How does an antibody grip a surface where charged side chains crowd around a few patches suited to nonpolar packing? This site on an Arm DNA-binding domain-containing protein from Pseudomonas mixes arginine, lysine and glutamate with an exposed tyrosine and accessible backbone groups. Covering such polar atoms costs them their contact with water, so a binder must offer something in return.

Target sequence: MIDKMPTGVEMNGKQLRIWFIFNGQRCREPLEGISKVNKAAIAYADNKRRTILTEIKEGRFDYAAHFPKSPRAACSQALAALR

Starting antibody Fv: VH: QVQLQQSGADLVRPGASVKLSCTASGFTVRINFMHWVKQRPEQGLEWIGRINASLGRIKYAPKFQDKATLTADTSSNTAYLQLSSLTSEDTAVYYCGRGLYLLSWGQGTTLTVSS VL: DIVMTQSQKLMSTSVGDRVSITCKASQILLVSLAWYQQKPGQSPKPLIYLIPNRNTGVPDRFTGSGSGTDFTLTINNVQSDDLADYFCLQAHSYPDTFGAGTKLELK

The two are predicted to dock like this:
Amino acid sequence: MIDKMPTGVEMNGKQLRIWFIFNGQRCREPLEGISKVNKAAIAYADNKRRTILTEIKEGRFDYAAHFPKSPRAACSQALAALR
Amino acid sequence: QVQLQQSGADLVRPGASVKLSCTASGFTVRINFMHWVKQRPEQGLEWIGRINASLGRIKYAPKFQDKATLTADTSSNTAYLQLSSLTSEDTAVYYCGRGLYLLSWGQGTTLTVSS
Amino acid sequence: DIVMTQSQKLMSTSVGDRVSITCKASQILLVSLAWYQQKPGQSPKPLIYLIPNRNTGVPDRFTGSGSGTDFTLTINNVQSDDLADYFCLQAHSYPDTFGAGTKLELK
């Protein structure tokens, strides 16, 4: 059976990337520290995405905690300050 | 350089109330989740609750629902933990922390409740 | 509440060894688990968060792994500076809960 990617888990070149909706915007983030893209890596990406979705739903998602090196983490903090 | 500076050690009598403070530098308290944690030598670490003032979100662990009140003051960039109806069981070190996974901690405040 | 069990209360090791400290959850977690180091008289120091992310300044010899209910903090090439208590924290389901700790000492 050919591998089926979970919703919101995708390849970007040689890296796994997840996407999710936060504050009405589609966010895309590569996953750091994955040396092989195998079933375990895909399961990890799916679990990370589902963690993020739960935290967003419960109003406790911290972008910088999940993606400290992302340029969007700094932007997310600035937008939070405007509220 | 994120820092959390907590108020000094306090000695209080049973039945009183106390308000512990946690002043931040390097980030804004109002827009972050601020957490409080209790530590006793034989009881380990206990999560008291968290507050994000900008989102209007406050959560308390069930054990602390009637003991603790979390607030934040934007003008002083300070988070507060108020403990009421103090007993000897409230004698502990109290830590504040920043973020969902507590990646920054204050130095702790020792509270002693004694007759 | 999710109970976090660290079955090993005390572990003895030698400099240069590999040590694995375990933490077991009473229900399945996703990636919302963290590890802290605490030395006497100090506040906890964050090591690992959102398994397997390493906090800034934490040496590569500290790694976090695990899934489901079973999680492990591995310390490769143990140093004398690694003498401390180690705690896990789950932030998957309210309320947040800590493990009781594992003390690491040198032989």
């Amino acid at each position: 059976m050919i591998d089926k990617m979970p919703t919101g888990v995708e390849m970007n070149g040689k890296q796994l990337r997840i996407w999710f909706i936060f504050n009405g915007q589609r966010c895309r983030e590569p996953l750091e520290g994955i040396s092989k893209v195998n079933k375990a890596a895909i399961a990890y990406a799916d679990n990370k995405r589902r963690t993020i979705l739960t935290e967003i739903k419960e109003g406790r998602f911290d972008y910088a905690a999940h993606f400290p090196k992302s340029p969007r983490a700094a932007c997310s903090q600035a937008l939070a300050a405007l509220r | 350089q994120v820092q959390l500076q907590q108020s000094g050690a306090d000695l209080v009598r049973p039945g009183a109330s106390v308000k512990l403070s946690c002043t931040a530098s390097g980030f804004t308290v109002r827009i972050n989740f601020m957490h409080w944690v209790k530590q006793r030598p034989e009881q380990g670490l206990e999560w008291i609750g968290r507050i994000n003032a900008s989102l209007g979100r406050i959560k308390y662990a069930p054990k602390f629902q009637d003991k603790a009140t979390l607030t934040a003051d934007t003008s002083s960039n300070t988070a507060y933990l108020q403990l009421s109806s103090l007993t000897s069981e409230d004698t502990a070190v109290y830590y504040c922390g920043r973020g969902l996974y507590l990646l920054s901690w204050g130095q702790g405040t020792t509270l002693t409740v004694s007759s | 509440d999710i109970v976090m069990t660290q079955s090993q209360k005390l572990m003895s090791t030698s400099v240069g060894d590999r040590v694995s400290i375990t933490c077991k959850a009473s229900q399945i977690l996703l990636v919302s688990l963290a590890w802290y180091q605490q030395k006497p008289g100090q506040s906890p120091k964050p090591l690992i968060y959102l398994i397997p992310n390493r906090n800034t300044g934490v040496p590569d010899r500290f790694t976090g792994s695990g899934s489901g209910t079973d999680f492990t903090l591995t310390i490769n090439n143990v140093q004398s500076d690694d003498l401390a208590d180690y705690f896990c924290l789950q932030a998957h389901s309210y309320p947040d809960t800590f493990g009781a700790g594992t003390k690491l000492e040198l032989k």

Residues are numbered sequentially along each chain, without an antibody numbering scheme. All structures and binding changes here come from a model that evaluates predicted interfaces, and none is measured. Each round makes its swaps in the template, the best design so far.

What does heavy-chain R30→E, a charge reversal in CDR-H1, do to the starting design?

Prediction: The modelled affinity stays about the same. The arginine hydrogen-bonds to the backbone of target A81 and R83, whereas glutamate finds no lasting partner. Heavy-chain R57 meanwhile gains a bond to the target G59 backbone, so the lost bonds seem dispensable or offset. The template stands.

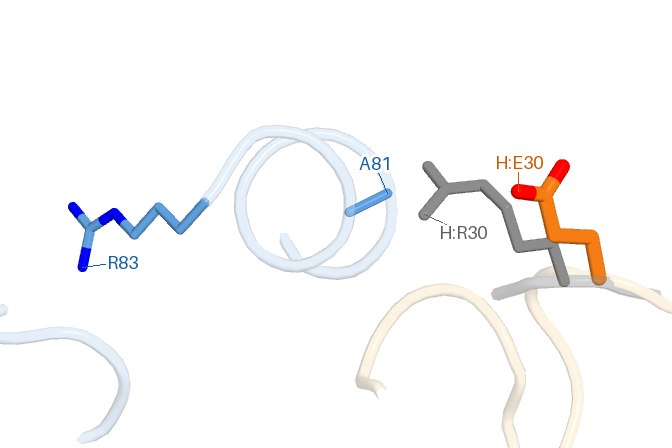
Heavy-chain R30→E beside target A81 and R83, with the old side chain gray, the new one orange and target residues blue. Only one of the repeated predictions is pictured each time, with dashes for its possible hydrogen bonds; only those that persist from model to model count as bonds in the text.

What follows from pairing heavy-chain F33→Y in CDR-H1 with light-chain A91→D in CDR-L3?

Prediction: The pair is expected to reduce affinity and is dropped. Both original residues meet target R60, F33 by packing and A91 through a backbone hydrogen bond. Added polar groups might be awkward to accommodate there, but the variant has no reliable pose to show this.

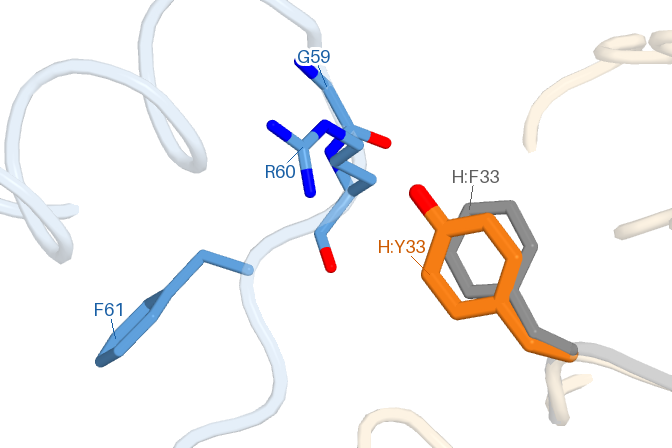
Heavy-chain F33→Y, laid onto the earlier design's pose, with target G59, R60 and F61.

How do heavy-chain R50→E in CDR-H2 and Y101→S in CDR-H3 fare together?

Prediction: Computed affinity decreases, and the template stays. Heavy-chain R50 packs against the like-charged target R60, so glutamate looks attractive on paper. Serine, however, probably cannot reach target E55, the tyrosine's hydrogen-bond partner. With the pose uncertain, neither swap can be judged separately.

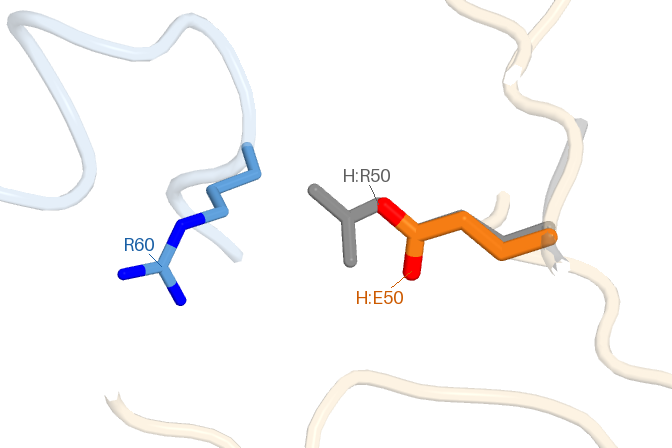
Heavy-chain R50→E, laid onto the earlier design's pose, near target R60.

What happens with heavy-chain L100→P in CDR-H3 and light-chain H92→Q in CDR-L3?

Prediction: The modelled interaction gets much stronger. Leucine lies against target E55 and R60, while proline rests on D62 and A65 and may stiffen the loop. Glutamine keeps histidine's backbone bond to target R60 and adds a hydrogen bond to T51, which light-chain L30 stops touching. Either swap could be responsible, and both enter the template.

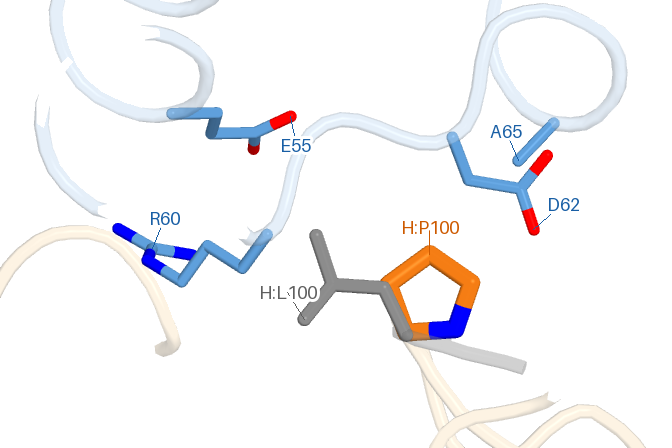
Heavy-chain L100→P among target E55, R60, D62 and A65.

Where does affinity go with heavy-chain R30→S and light-chain N53→Q, the latter in CDR-L2?

Prediction: Predicted affinity increases, and both swaps are carried forward. Serine gives up the arginine's bonds to the target's tail. Asparagine only grazes target Y44, but the longer glutamine hydrogen-bonds to K48 and the A65 backbone, a plausible though unisolated source of the gain.

The surroundings shift too. Light-chain Y49 bonds to the target A65 backbone, heavy-chain R57 bonds to the E58 backbone, and heavy-chain L55 takes over its packing on G59. Light-chain Q92 lets go of target T51, and heavy-chain P100 leaves A65.

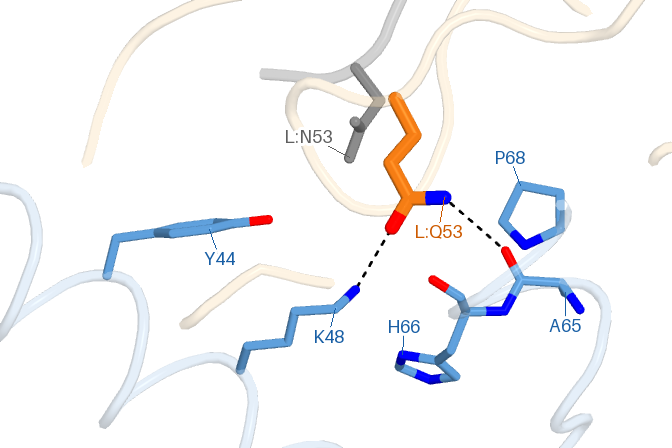
Light-chain N53→Q with target Y44, K48, A65, H66 and P68.

What comes of heavy-chain F33→E together with light-chain L30→I in CDR-L1?

Prediction: The combination is computed to be highly unfavorable and is set aside. Glutamate forms a salt bridge with target R60 but lacks phenylalanine's packing on G59. Isoleucine keeps leucine's contact with target N47 and loses R50, while light-chain V31 slips off N47. The salt bridge may not repay the lost packing and the cost of taking a charge out of water.

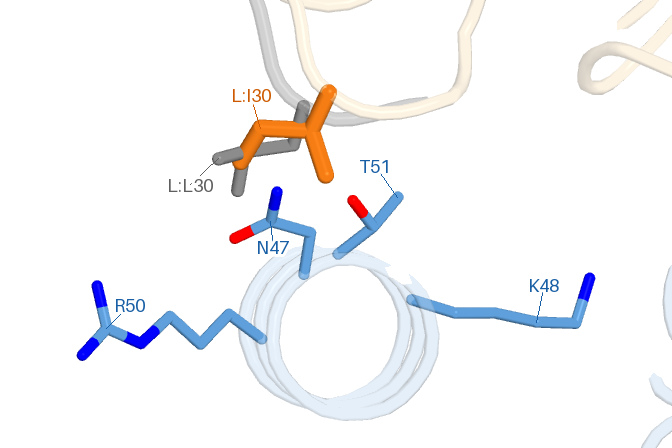
Light-chain L30→I next to target N47, K48, R50 and T51.

And what about light-chain L30→R alone?

Prediction: Computed affinity is essentially unchanged, as is the template. Arginine packs against target N47 and R50 just as leucine does, although heavy-chain L55 loses touch with G59. Its long carbon stem can apparently stand in for leucine, even beside a positive residue.

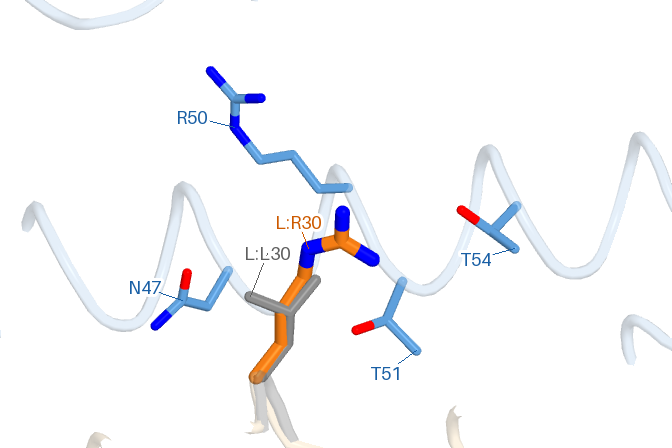
Light-chain L30→R with target N47, R50, T51 and T54.

How does the template respond to heavy-chain R57→S in CDR-H2 plus heavy-chain Y101→F?

Prediction: Predicted affinity is far lower, so neither is kept. Serine loses arginine's bond to the target E58 backbone. Phenylalanine still touches target A65 but lacks the hydroxyl that bonds to E55 and H66. Heavy-chain L55 also leaves target G59, and light-chain Q53 loses its A65 bond. The missing hydroxyl is a reasonable suspect, though it is not tested alone.

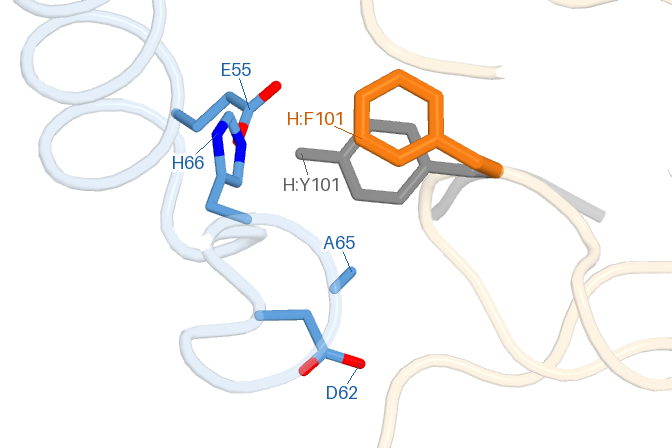
Heavy-chain Y101→F facing target E55, D62, A65 and H66.

What if heavy-chain R57→S comes with light-chain L30→T?

Prediction: These swaps are expected to reduce affinity sharply and are discarded. In the template, the arginine bonds to the target E58 backbone and the leucine covers N47 and R50. Shorter side chains could loosen both areas, but no dependable pose emerges to confirm it.

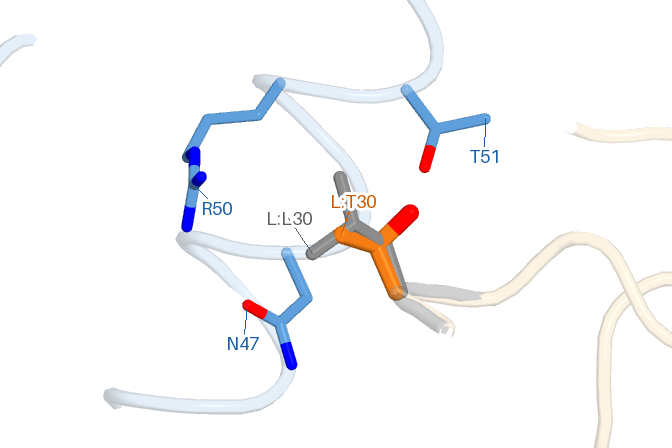
Light-chain L30→T, laid onto the earlier design's pose, with target N47, R50 and T51.

What is the effect of heavy-chain F33→D with light-chain L30→S?

Prediction: The modelled interaction gets much weaker, and the template remains. Small polar groups replace the ring against target G59 and R60 and the leucine against N47 and R50. Lost packing is a likely cause, although the variant's own contacts are uncertain.

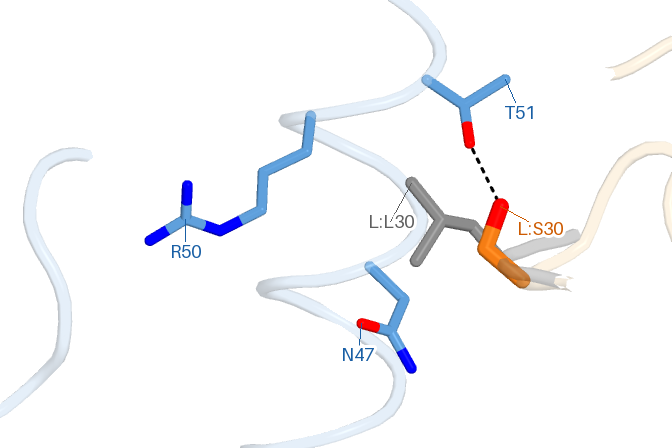
Light-chain L30→S near target N47, R50 and T51.

How does light-chain P52→F in CDR-L2 affect the complex?

Prediction: The swap is expected to enhance affinity and joins the template. Proline touches only target Y44, whereas phenylalanine also spreads over G33 and I34. Light-chain I51 now packs against target Y44, and light-chain L50 hydrogen-bonds to it through the backbone. This lone swap earns the credit, probably by covering more nonpolar surface and letting the loop settle.

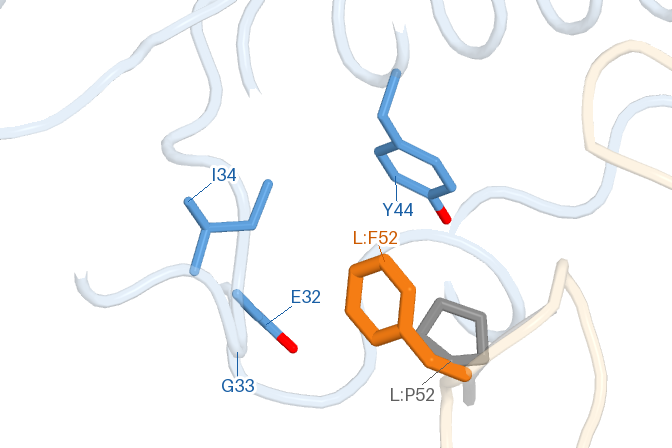
Light-chain P52→F with target E32, G33, I34 and Y44.

What do heavy-chain T28→F in CDR-H1 and heavy-chain R57→K bring?

Prediction: Predicted affinity holds about level, and the template stays. Phenylalanine reaches target A81, where threonine has no lasting contact. Lysine preserves arginine's backbone bond to target E58 but not its packing there. These changes may be minor, or they may cancel.

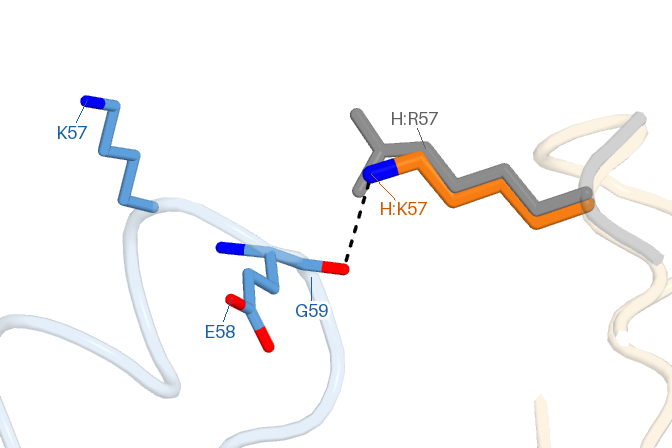
Heavy-chain R57→K beside target K57, E58 and G59.

How do light-chain F52→S and Q53→N play out?

Prediction: The pair is computed to be unfavorable and is not kept. Serine abandons the ring's contacts with target G33 and I34 and merely brushes Y44. Asparagine loses glutamine's bonds to target K48 and A65. Heavy-chain P100 regains target A65 as light-chain Y49 stops packing there. The result suggests that reach matters in CDR-L2, without separating the swaps.

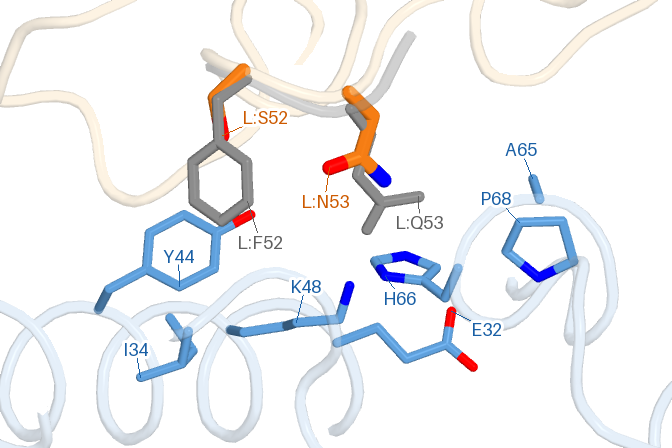
Light-chain Q53→N and F52→S with target E32, I34, Y44, K48, A65, H66 and P68.

What results from heavy-chain F33→Q with light-chain Q53→H?

Prediction: The modelled interaction is about as strong as before, leaving the template in place. The new glutamine packs on target R60, as phenylalanine does, and bonds to the G59 backbone. Histidine trades the bonds to target K48 and A65 for packing on P68. Heavy-chain R57 and light-chain A91 also gain hydrogen bonds, to target K57 and R60 respectively, so gains may balance losses.

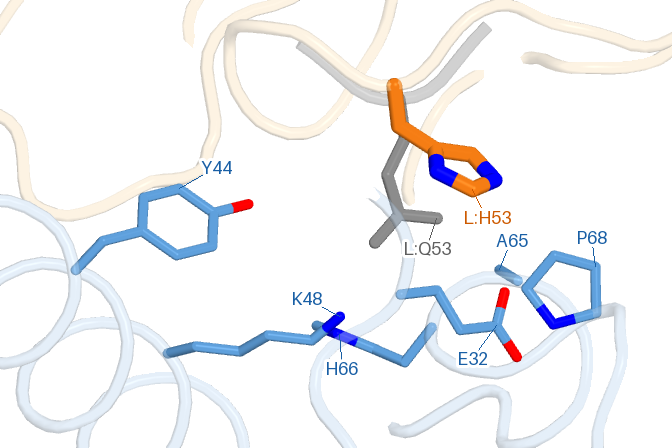
Light-chain Q53→H among target E32, Y44, K48, A65, H66 and P68.

What happens when heavy-chain Y101→E accompanies light-chain L50→I in CDR-L2?

Prediction: Predicted affinity decreases steeply, and both are dropped. Glutamate would put a negative charge where tyrosine bonds to the negative target E55. Isoleucine, branched closer to the backbone, might disturb leucine's packing on target H66 and its backbone bond to Y44. Without a trustworthy pose, both explanations are conjecture.

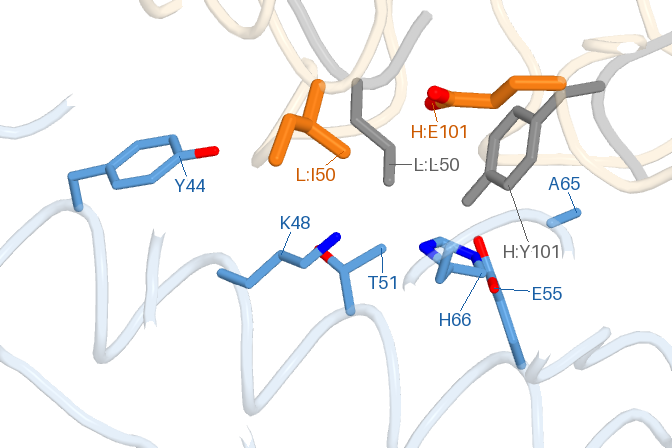
Light-chain L50→I and heavy-chain Y101→E with target Y44, K48, T51, E55, A65 and H66.

What does heavy-chain F33→L do by itself?

Prediction: Computed affinity barely moves, and the template is retained. Leucine takes over the packing on target R60, so an aromatic ring seems unnecessary. Heavy-chain I31, N52 and R57 gain contacts with target A80, G59 and K57 respectively, with no clear net effect.

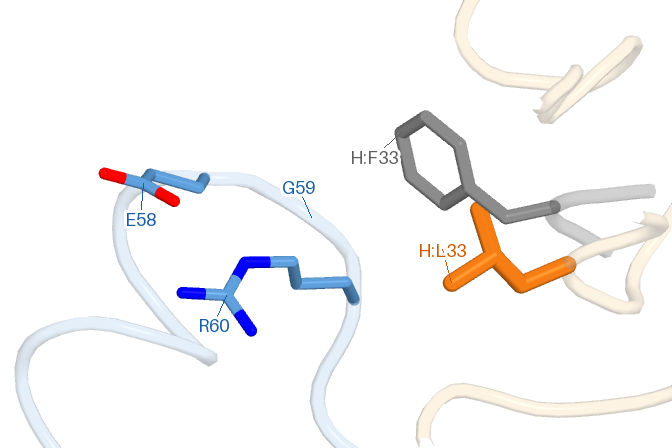
Heavy-chain F33→L near target E58, G59 and R60.

How do heavy-chain L55→Y in CDR-H2 and light-chain I51→Y in CDR-L2 perform?

Prediction: Predicted affinity is lower, so the template stands. The heavy-chain tyrosine gives up leucine's packing on target G59 for a bond to the A80 backbone. The light-chain tyrosine packs on target Y44, as isoleucine does. Extra bulk may fit poorly, but the contacts give no clear cause.

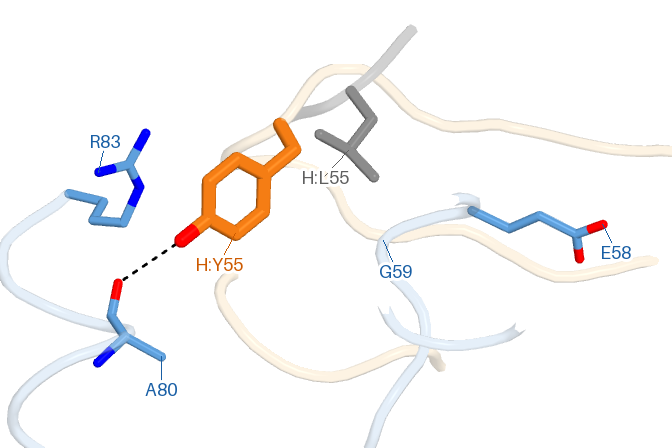
Heavy-chain L55→Y with target E58, G59, A80 and R83.

What is the outcome of heavy-chain R57→I alone?

Prediction: Modelled affinity stays much the same, and the swap is not adopted. Isoleucine hardly reaches target E58, losing arginine's packing and backbone bond. Those contacts therefore seem dispensable, which shifts suspicion in the R57→S rounds toward the accompanying swaps, though serine is never tested alone.

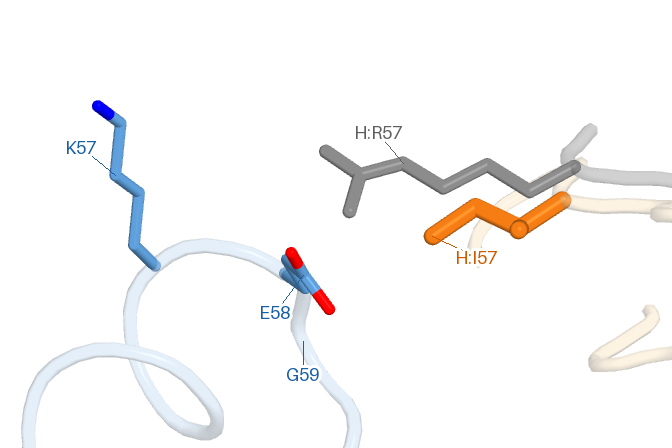
Heavy-chain R57→I beside target K57, E58 and G59.

The best design overall is the template formed in round 11. It carries heavy-chain R30→S and L100→P with light-chain P52→F, N53→Q and H92→Q. Its interface is modelled with confidence, and its predicted affinity is far higher than the starting design's.

Final antibody Fv: VH: QVQLQQSGADLVRPGASVKLSCTASGFTVSINFMHWVKQRPEQGLEWIGRINASLGRIKYAPKFQDKATLTADTSSNTAYLQLSSLTSEDTAVYYCGRGPYLLSWGQGTTLTVSS VL: DIVMTQSQKLMSTSVGDRVSITCKASQILLVSLAWYQQKPGQSPKPLIYLIFQRNTGVPDRFTGSGSGTDFTLTINNVQSDDLADYFCLQAQSYPDTFGAGTKLELK

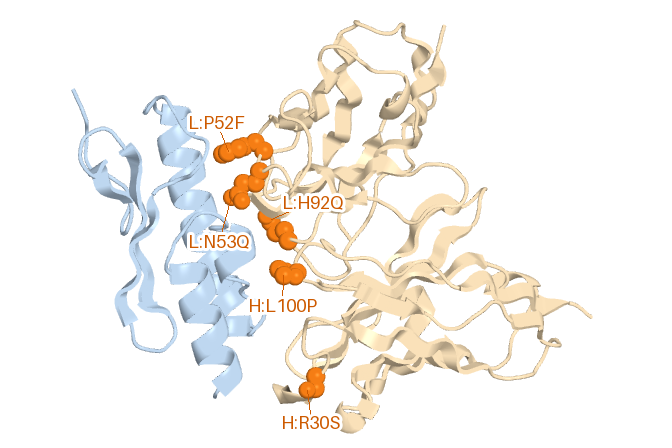
The whole final complex, with the target pale blue, the antibody pale orange and side chains that differ from the start as orange spheres.

What, then, does this target want? The predictions favor nonpolar packing around target Y44, supplied by light-chain V31, I51 and especially F52, whose ring extends to G33 and I34. Alongside, light-chain L50 covers target H66, while light-chain Y49 and Q53 bond to the A65 backbone and Q53 also reaches K48. Light-chain position 30 appears to need enough length to span target N47 and R50, as leucine and arginine do.

On the heavy chain, the predictions favor Y101 with its hydroxyl bonded to target E55, and P100 against D62, introduced together with light-chain Q92. Heavy-chain position 33 accepts phenylalanine or leucine against target R60, and glutamine in the pairing tried. Heavy-chain L55 covers target G59, while heavy-chain positions 30 and 57 look more forgiving.

The predictions argue against shrinking light-chain L30 or F52, replacing heavy-chain Y101, or adding acidic residues around target R60 merely to match its charge. Each of these warnings rests on paired swaps, so the individual blame remains uncertain.